The binder covers a mixed surface on the ribonuclease P protein component of Candidatus Dojkabacteria: a helix bearing aromatic and charged side chains, the neighboring strands, and a stretch rich in lysine and arginine.

Target: MLAKPHRLRTTADFDRVYKQGKCYKTRFFRAYIRKHVKLSPKEGITALPRFGIVASKKTGTAVQRNTAKRILRTIVKEQLPSLHSEFEMVIIAYNTLLDADSNTLKLELEEILTAADLKKRQKS

Starting minibinder: QEINFPRGSFGAPRRALMRLAEDDSLSIAEVRRRGERILRAFRRSGGSDEDYERLRQLLEDLL

The two are predicted to dock like this:
């Protein structure tokens, strides 16, 4: 489960990410990533990465949608320690996510985060 | 049934698309049909081509 500070909260938050975010797609999900979320001190007081996880008819049945969301929340939570702050992300789960190997999903997400320059620098 | 959005508004059509995708009582065909109406209403509101393509991509990702 993602902690409350790491969740997108309002419809305006989602609107900004969908409108302004850079789009990345895999076989398993689509991601929108909006960087530099500090628009004002009041809006960006806590510079934590925030996530919205979406499942829809493309994902599957109600049960399948809940399962997909749990898988994505787990994988995102695992990545949190390695991530920079000051970004927002929406992840839309495809049906194919339900049959994907867990390590493959982690790799695909990590590749997107690396391409977006959101991973903290590691020692050589 | 007429759908009218504020001039060039991205948020209202985006939220309308999400409500369609979350409505378990609607078939995929009905969501597509209503989604196309939302996209046309956005175009009528004077929305930009860039925003239109983002909304279309969202509809396709949600079906």

All structures and outcomes here are computed, and none has been tested experimentally. Each mutant is made from and compared with the baseline, the best design so far. Residues belong to the binder unless marked as the target's.

## Mutant 1

What does F10M do, given that F10 in the first helix rests against target Y18 and K19?

Prediction: Computed affinity falls sharply, and the binder cannot be placed reliably. Flexible methionine probably cannot replace the ring's flat packing surface.

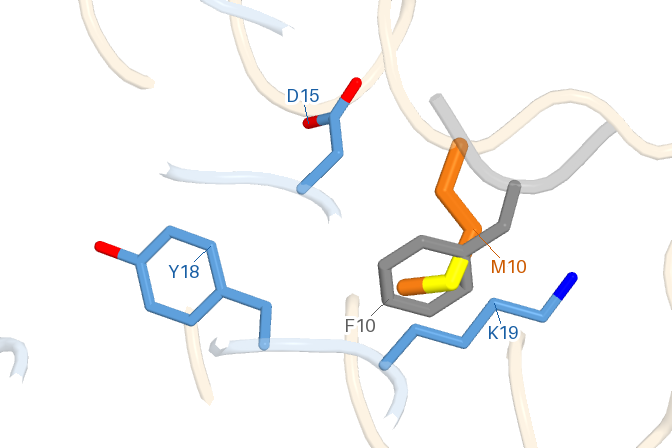
F10M near target Y18 and K19, with the old side chain gray, the new one orange and target residues blue. These views use one predicted model apiece and draw its polar contacts as dashes; the text counts only contacts that most of the models share.

## Mutant 2

The loop backbone at L26 hydrogen-bonds to target K57, and R54 in the third helix to the backbone of target Y18, K19 and G21. How does L26W+R54Y fare?

Prediction: The calculation strongly disfavors it, leaving its placement uncertain. Losing arginine's hydrogen bonds is a plausible cause, though neither mutation is isolated.

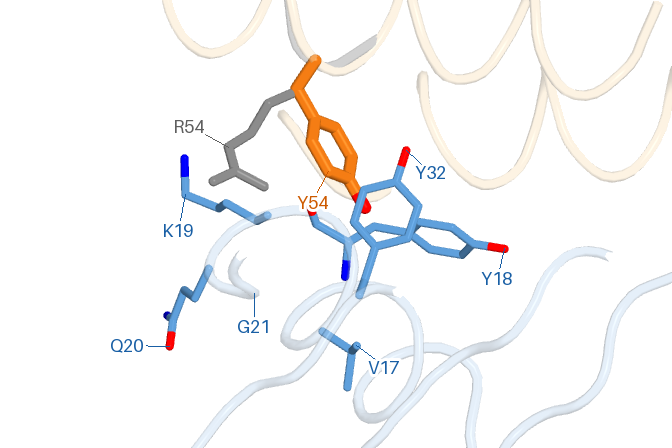
R54Y near target Y18, K19 and G21.

## Mutant 3

G11 in the first helix only grazes target D15. What follows from G11R?

Prediction: Modelled affinity rises, making this the baseline. R11 lies against target D15, whose negative charge probably suits it. Elsewhere, M18 meets target V54 and I28 meets target K58, while L62 leaves target S56.

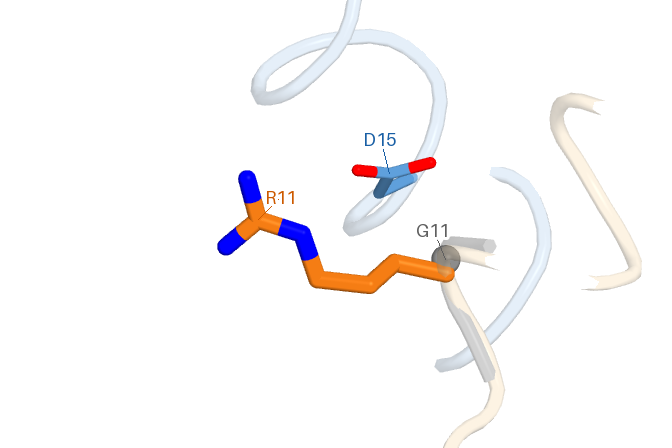
G11R beside target D15.

## Mutant 4

F10 contacts target Y18 and K19, while the D23 and L63 backbones bond to target K57 and K58, respectively. What about F10Y+D23A+L63E?

Prediction: By the model, binding is much less likely, with no dependable arrangement. Tyrosine's hydroxyl may fit poorly, but the other mutations could be responsible.

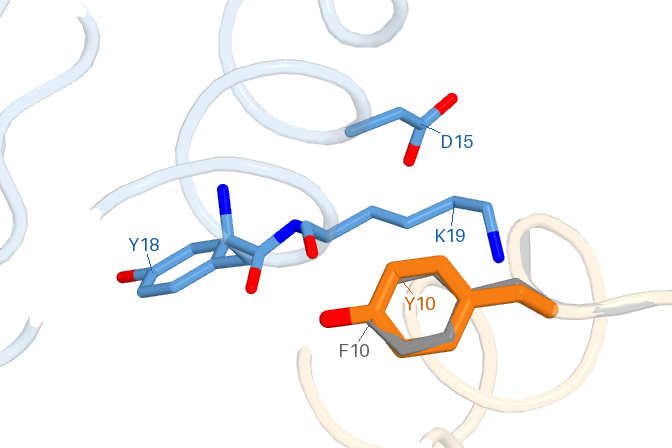
F10Y near target D15, Y18 and K19.

## Mutant 5

R15 contacts target T11 and D15, L20 brushes target K57, and R54 holds the target backbone around K19. How does R15N+L20I+R54E compare?

Prediction: It underperforms badly in silico, without a clear placement. Glutamate cannot donate arginine's hydrogen bonds, which may contribute.

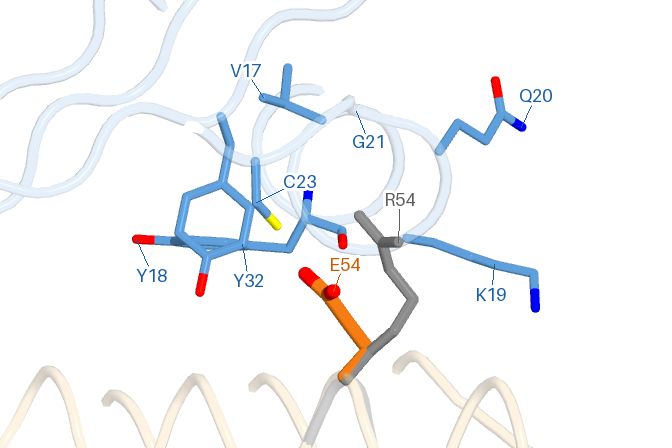
R54E near target Y18, K19 and G21.

## Mutant 6

R11 touches target D15, and L20 skims target K57. R14 forms a salt bridge with target D15 and lies against target F14 and Y18. What does R11G+R14M+L20A do?

Prediction: Computed affinity is about unchanged, so the baseline stays. M14 keeps the packing without the salt bridge, while G11 and A20 make little or no contact. Position 14 may not need a charge, though opposing effects could cancel.

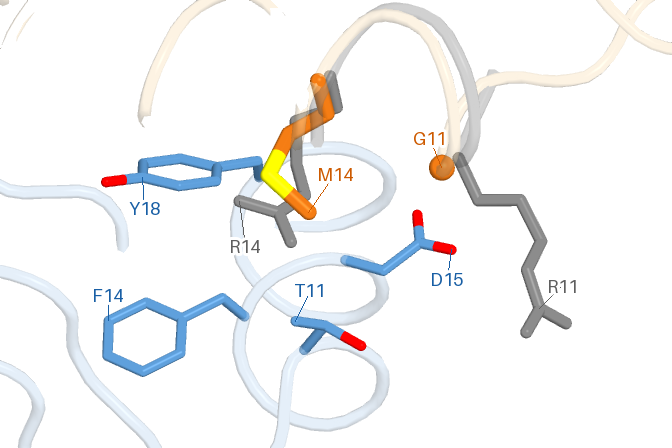
R14M and R11G near target F14, D15 and Y18.

## Mutant 7

N4 sits in a loop without lasting target contact, and V31 in the second helix meets target K57. What comes of N4P+V31T?

Prediction: The calculation favors it, and both mutations carry forward. P4 stays off the interface, T31 still meets target K57, and Q57 gains a hydrogen bond to target R30. Proline may stiffen the loop, or threonine may suit its polar surroundings.

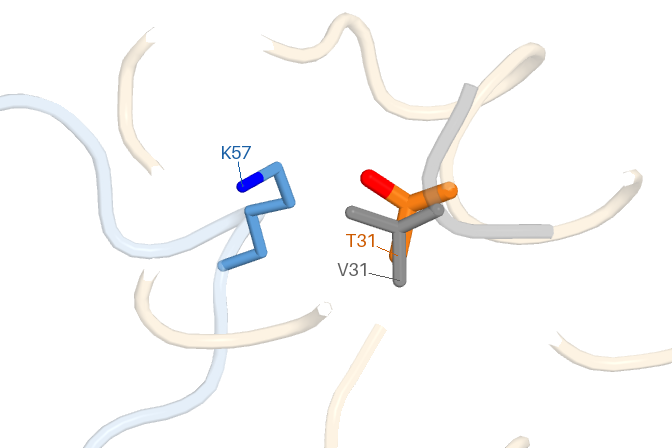
V31T beside target K57.

## Mutant 8

R15 in the first helix leans on target T11. What is the effect of R15A?

Prediction: Modelled affinity falls. A15 makes no lasting contact, and although R11 now reaches target T11, the long side chain at 15 seems useful.

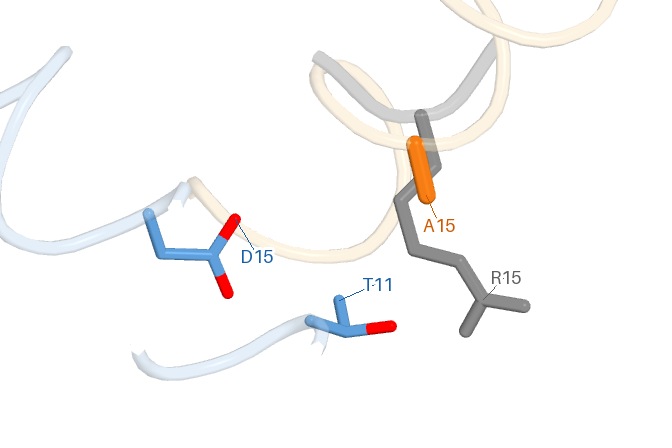
R15A near target T11 and D15.

## Mutant 9

In the third helix, D51 pairs with target K19, while D61 pairs with target R30 and hydrogen-bonds to target Y32 and Y94. How does D51E+D61L fare?

Prediction: It is expected to destabilize the complex greatly, and no reliable geometry emerges. Leucine cannot make those polar contacts, a likely cost, though the longer E51 may also matter.

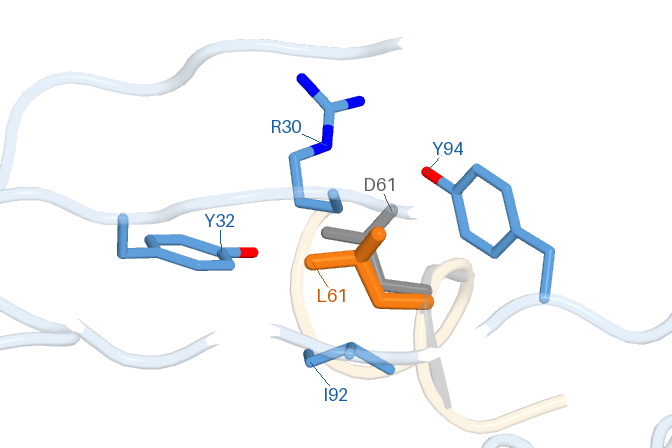
D61L near target R30, Y32 and Y94.

## Mutant 10

F10 and L58 both touch target Y18, and the A21 backbone bonds to target K57. What happens with F10Y+A21I+L58F?

Prediction: The model finds binding far less likely and cannot settle on a placement. Every replacement is larger, so crowding is plausible.

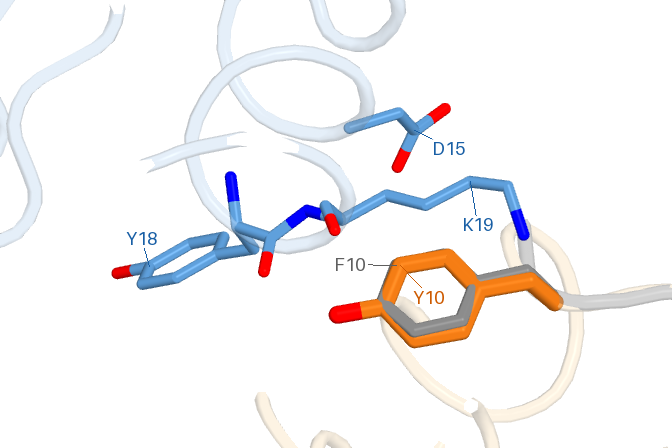
F10Y beside target Y18 and K19.

## Mutant 11

R11 rests on target D15, L26 grazes target K57, and L63 shares a backbone hydrogen bond with target K58. What does R11K+L26M+L63F do?

Prediction: It is heavily disfavored by the calculation. K11 keeps its contact and the M26 backbone bonds to target K57, but F63 hardly reaches target K58, and A21 and I28 lose contacts. A disturbed fit around these target lysines may be responsible.

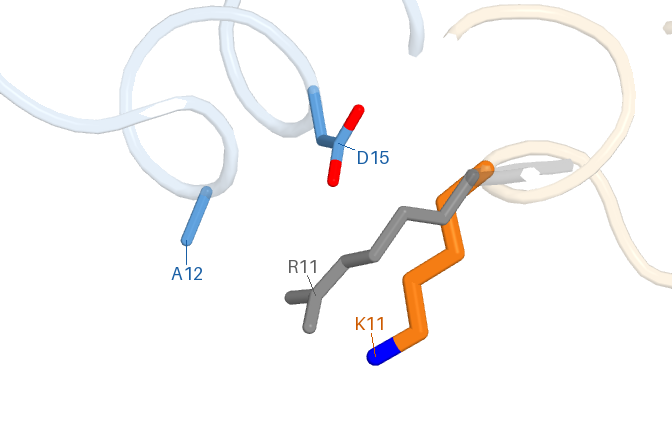
R11K near target A12 and D15.

## Mutant 12

M18 in the first helix lies against target Y18. How does M18F compare?

Prediction: Computed affinity drops steeply. The new ring touches target Y18 and V54, while Q57 loses its hydrogen bond to target R30. These contacts do not explain so large a loss.

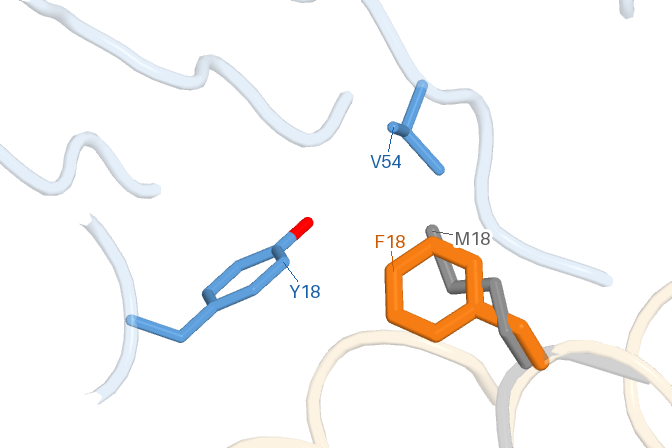
M18F near target Y18 and V54.

## Mutant 13

E22 has no lasting target contact, while L62 bonds backbone to backbone with target K57. What follows from E22D+L62E?

Prediction: Binding is far less likely by the model, which offers no trustworthy arrangement. A charge at 62 may be unwelcome near hydrophobic target V54 and I92.

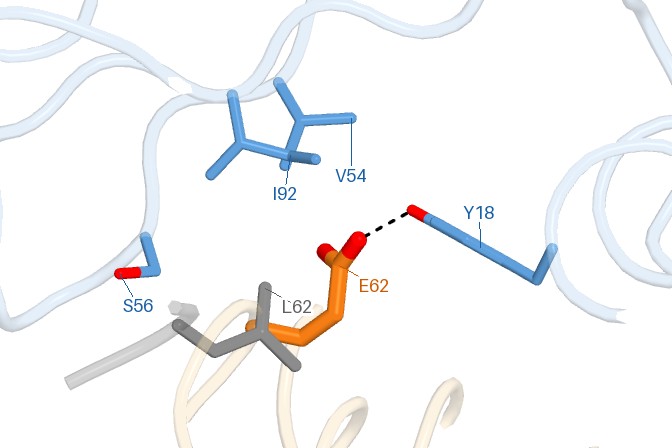
L62E near target Y18, V54, S56 and I92.

## Mutant 14

R11 meets target D15, L26 brushes target K57, and R54 bonds to the target backbone around K19. What about R11Q+L26Q+R54L?

Prediction: It greatly underperforms in silico. Q11 touches target T11 and D15, and the Q26 backbone bonds to target K57. L54 still contacts target K19 but lacks the hydrogen bonds, probably part of the cost.

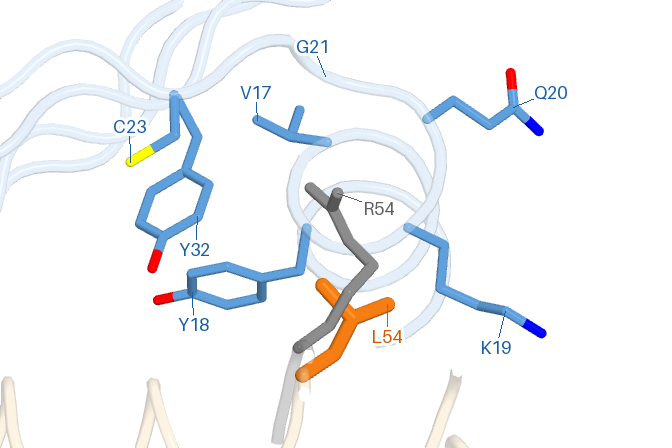
R54L near target Y18, K19 and G21.

## Mutant 15

T31 sits against target K57. What does T31I do?

Prediction: Modelled affinity falls sharply. I31 keeps the contact and D24 gains a salt bridge to target K57, but A21 loses its backbone bond to that lysine. The bulkier side chain may displace it.

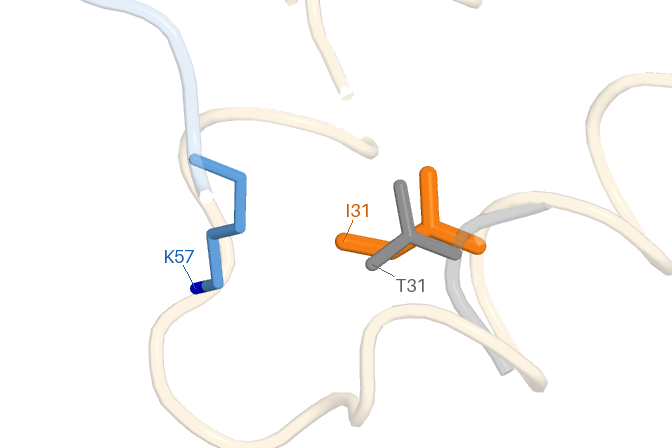
T31I beside target K57.

## Mutant 16

R14, D24 and D61 form salt bridges with target D15, R65 and R30, respectively. How does R14M+D24E+D61H fare?

Prediction: It outperforms in silico and becomes the baseline, despite losing those bridges. M14 lies against target F14, D15 and Y18, and E24 touches target A62. H61 rests on target R30 and hydrogen-bonds to target Y32. M18 also reaches target F14, so better nonpolar packing may help, but no single mutation can be credited.

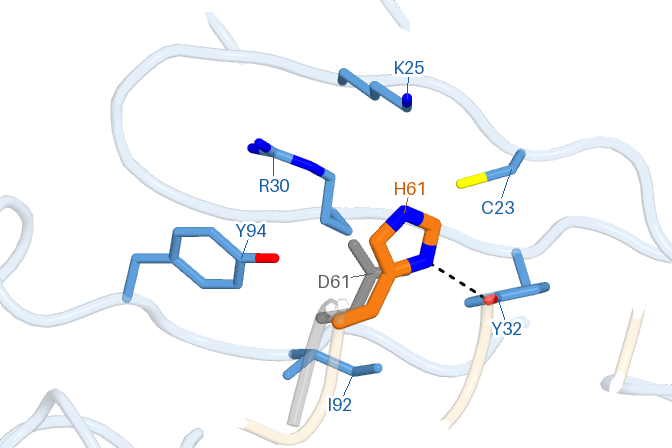
D61H near target R30, Y32 and Y94.

## Mutant 17

F10 and R54 both engage target Y18 and K19, and the D23 backbone bonds to target K57. What comes of F10Y+D23E+R54H?

Prediction: The calculation strongly disfavors it and gives no firm placement. Histidine may lack arginine's reach, and tyrosine is again suspect, though never tested alone.

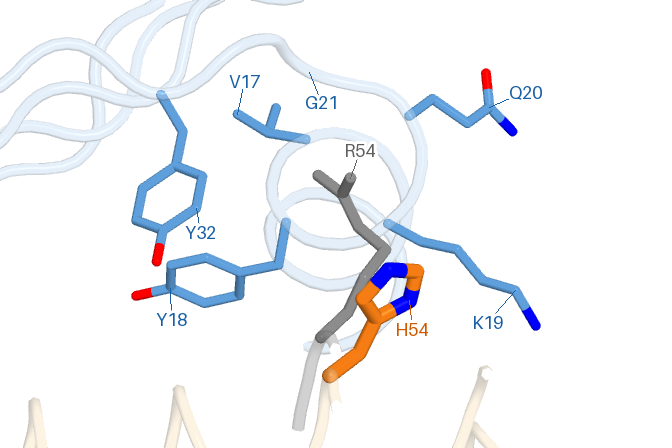
R54H near target Y18, K19 and G21.

## Mutant 18

In the third helix, Q57 skims target Y32 and L62 bonds to the backbone of target K57. What happens with Q57E+L62P?

Prediction: It is expected to destabilize the complex severely, leaving the binder's position unresolved. Proline may distort the end of the helix.

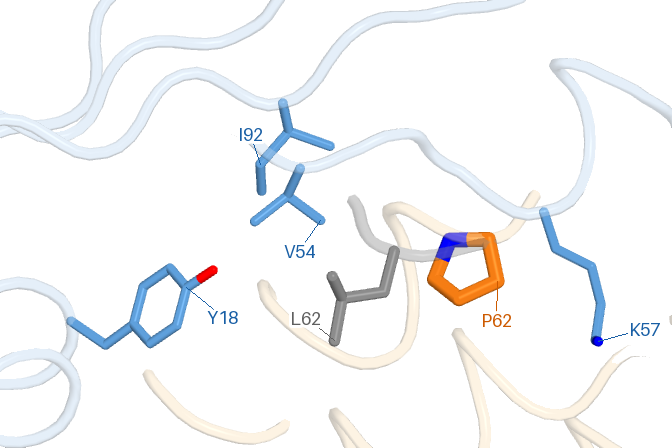
L62P near target Y18, V54, K57 and I92.

## The resulting design

Mutant 16 is the best overall, with predicted affinity far above the start and a confidently modelled interface. It carries N4P+G11R+R14M+D24E+V31T+D61H.

Final sequence: QEIPFPRGSFRAPMRALMRLAEDESLSIAETRRRGERILRAFRRSGGSDEDYERLRQLLEHLL

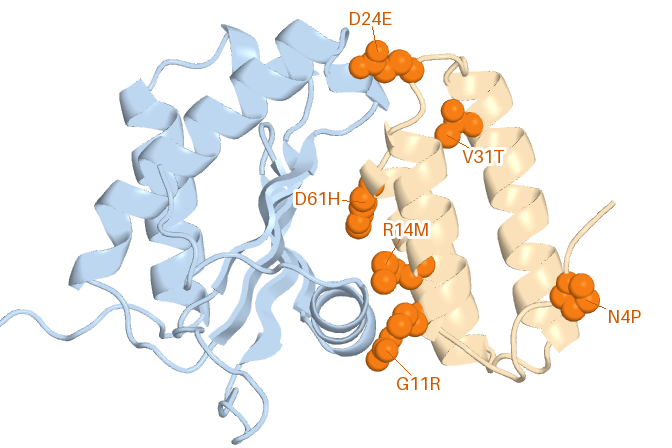
The final complex, with the target pale blue, the binder pale orange and the mutated side chains as orange spheres.

Against the target helix, the predictions favor phenylalanine at binder position 10 and methionine at 18, with methionine also suitable at 14, together covering target F14, Y18 and K19. They favor arginine at 11, which ends up forming a salt bridge with target D15, and at 15, beside target T11. Arginine also appears preferred at 54, where it hydrogen-bonds to the target backbone, although its replacements all come with other mutations.

Around target K57 and K58, the favored design offers backbone hydrogen bonds from positions 21, 23, 26, 62 and 63, with a small side chain such as threonine at 31. Facing the target strands, it has a hydrogen-bonding residue at 61 and leucine at 62.

The predictions argue most directly against methionine at 10, alanine at 15, phenylalanine at 18 and isoleucine at 31. Less certainly, they discourage tyrosine at 10, leucine at 61, and glutamate or proline at 62.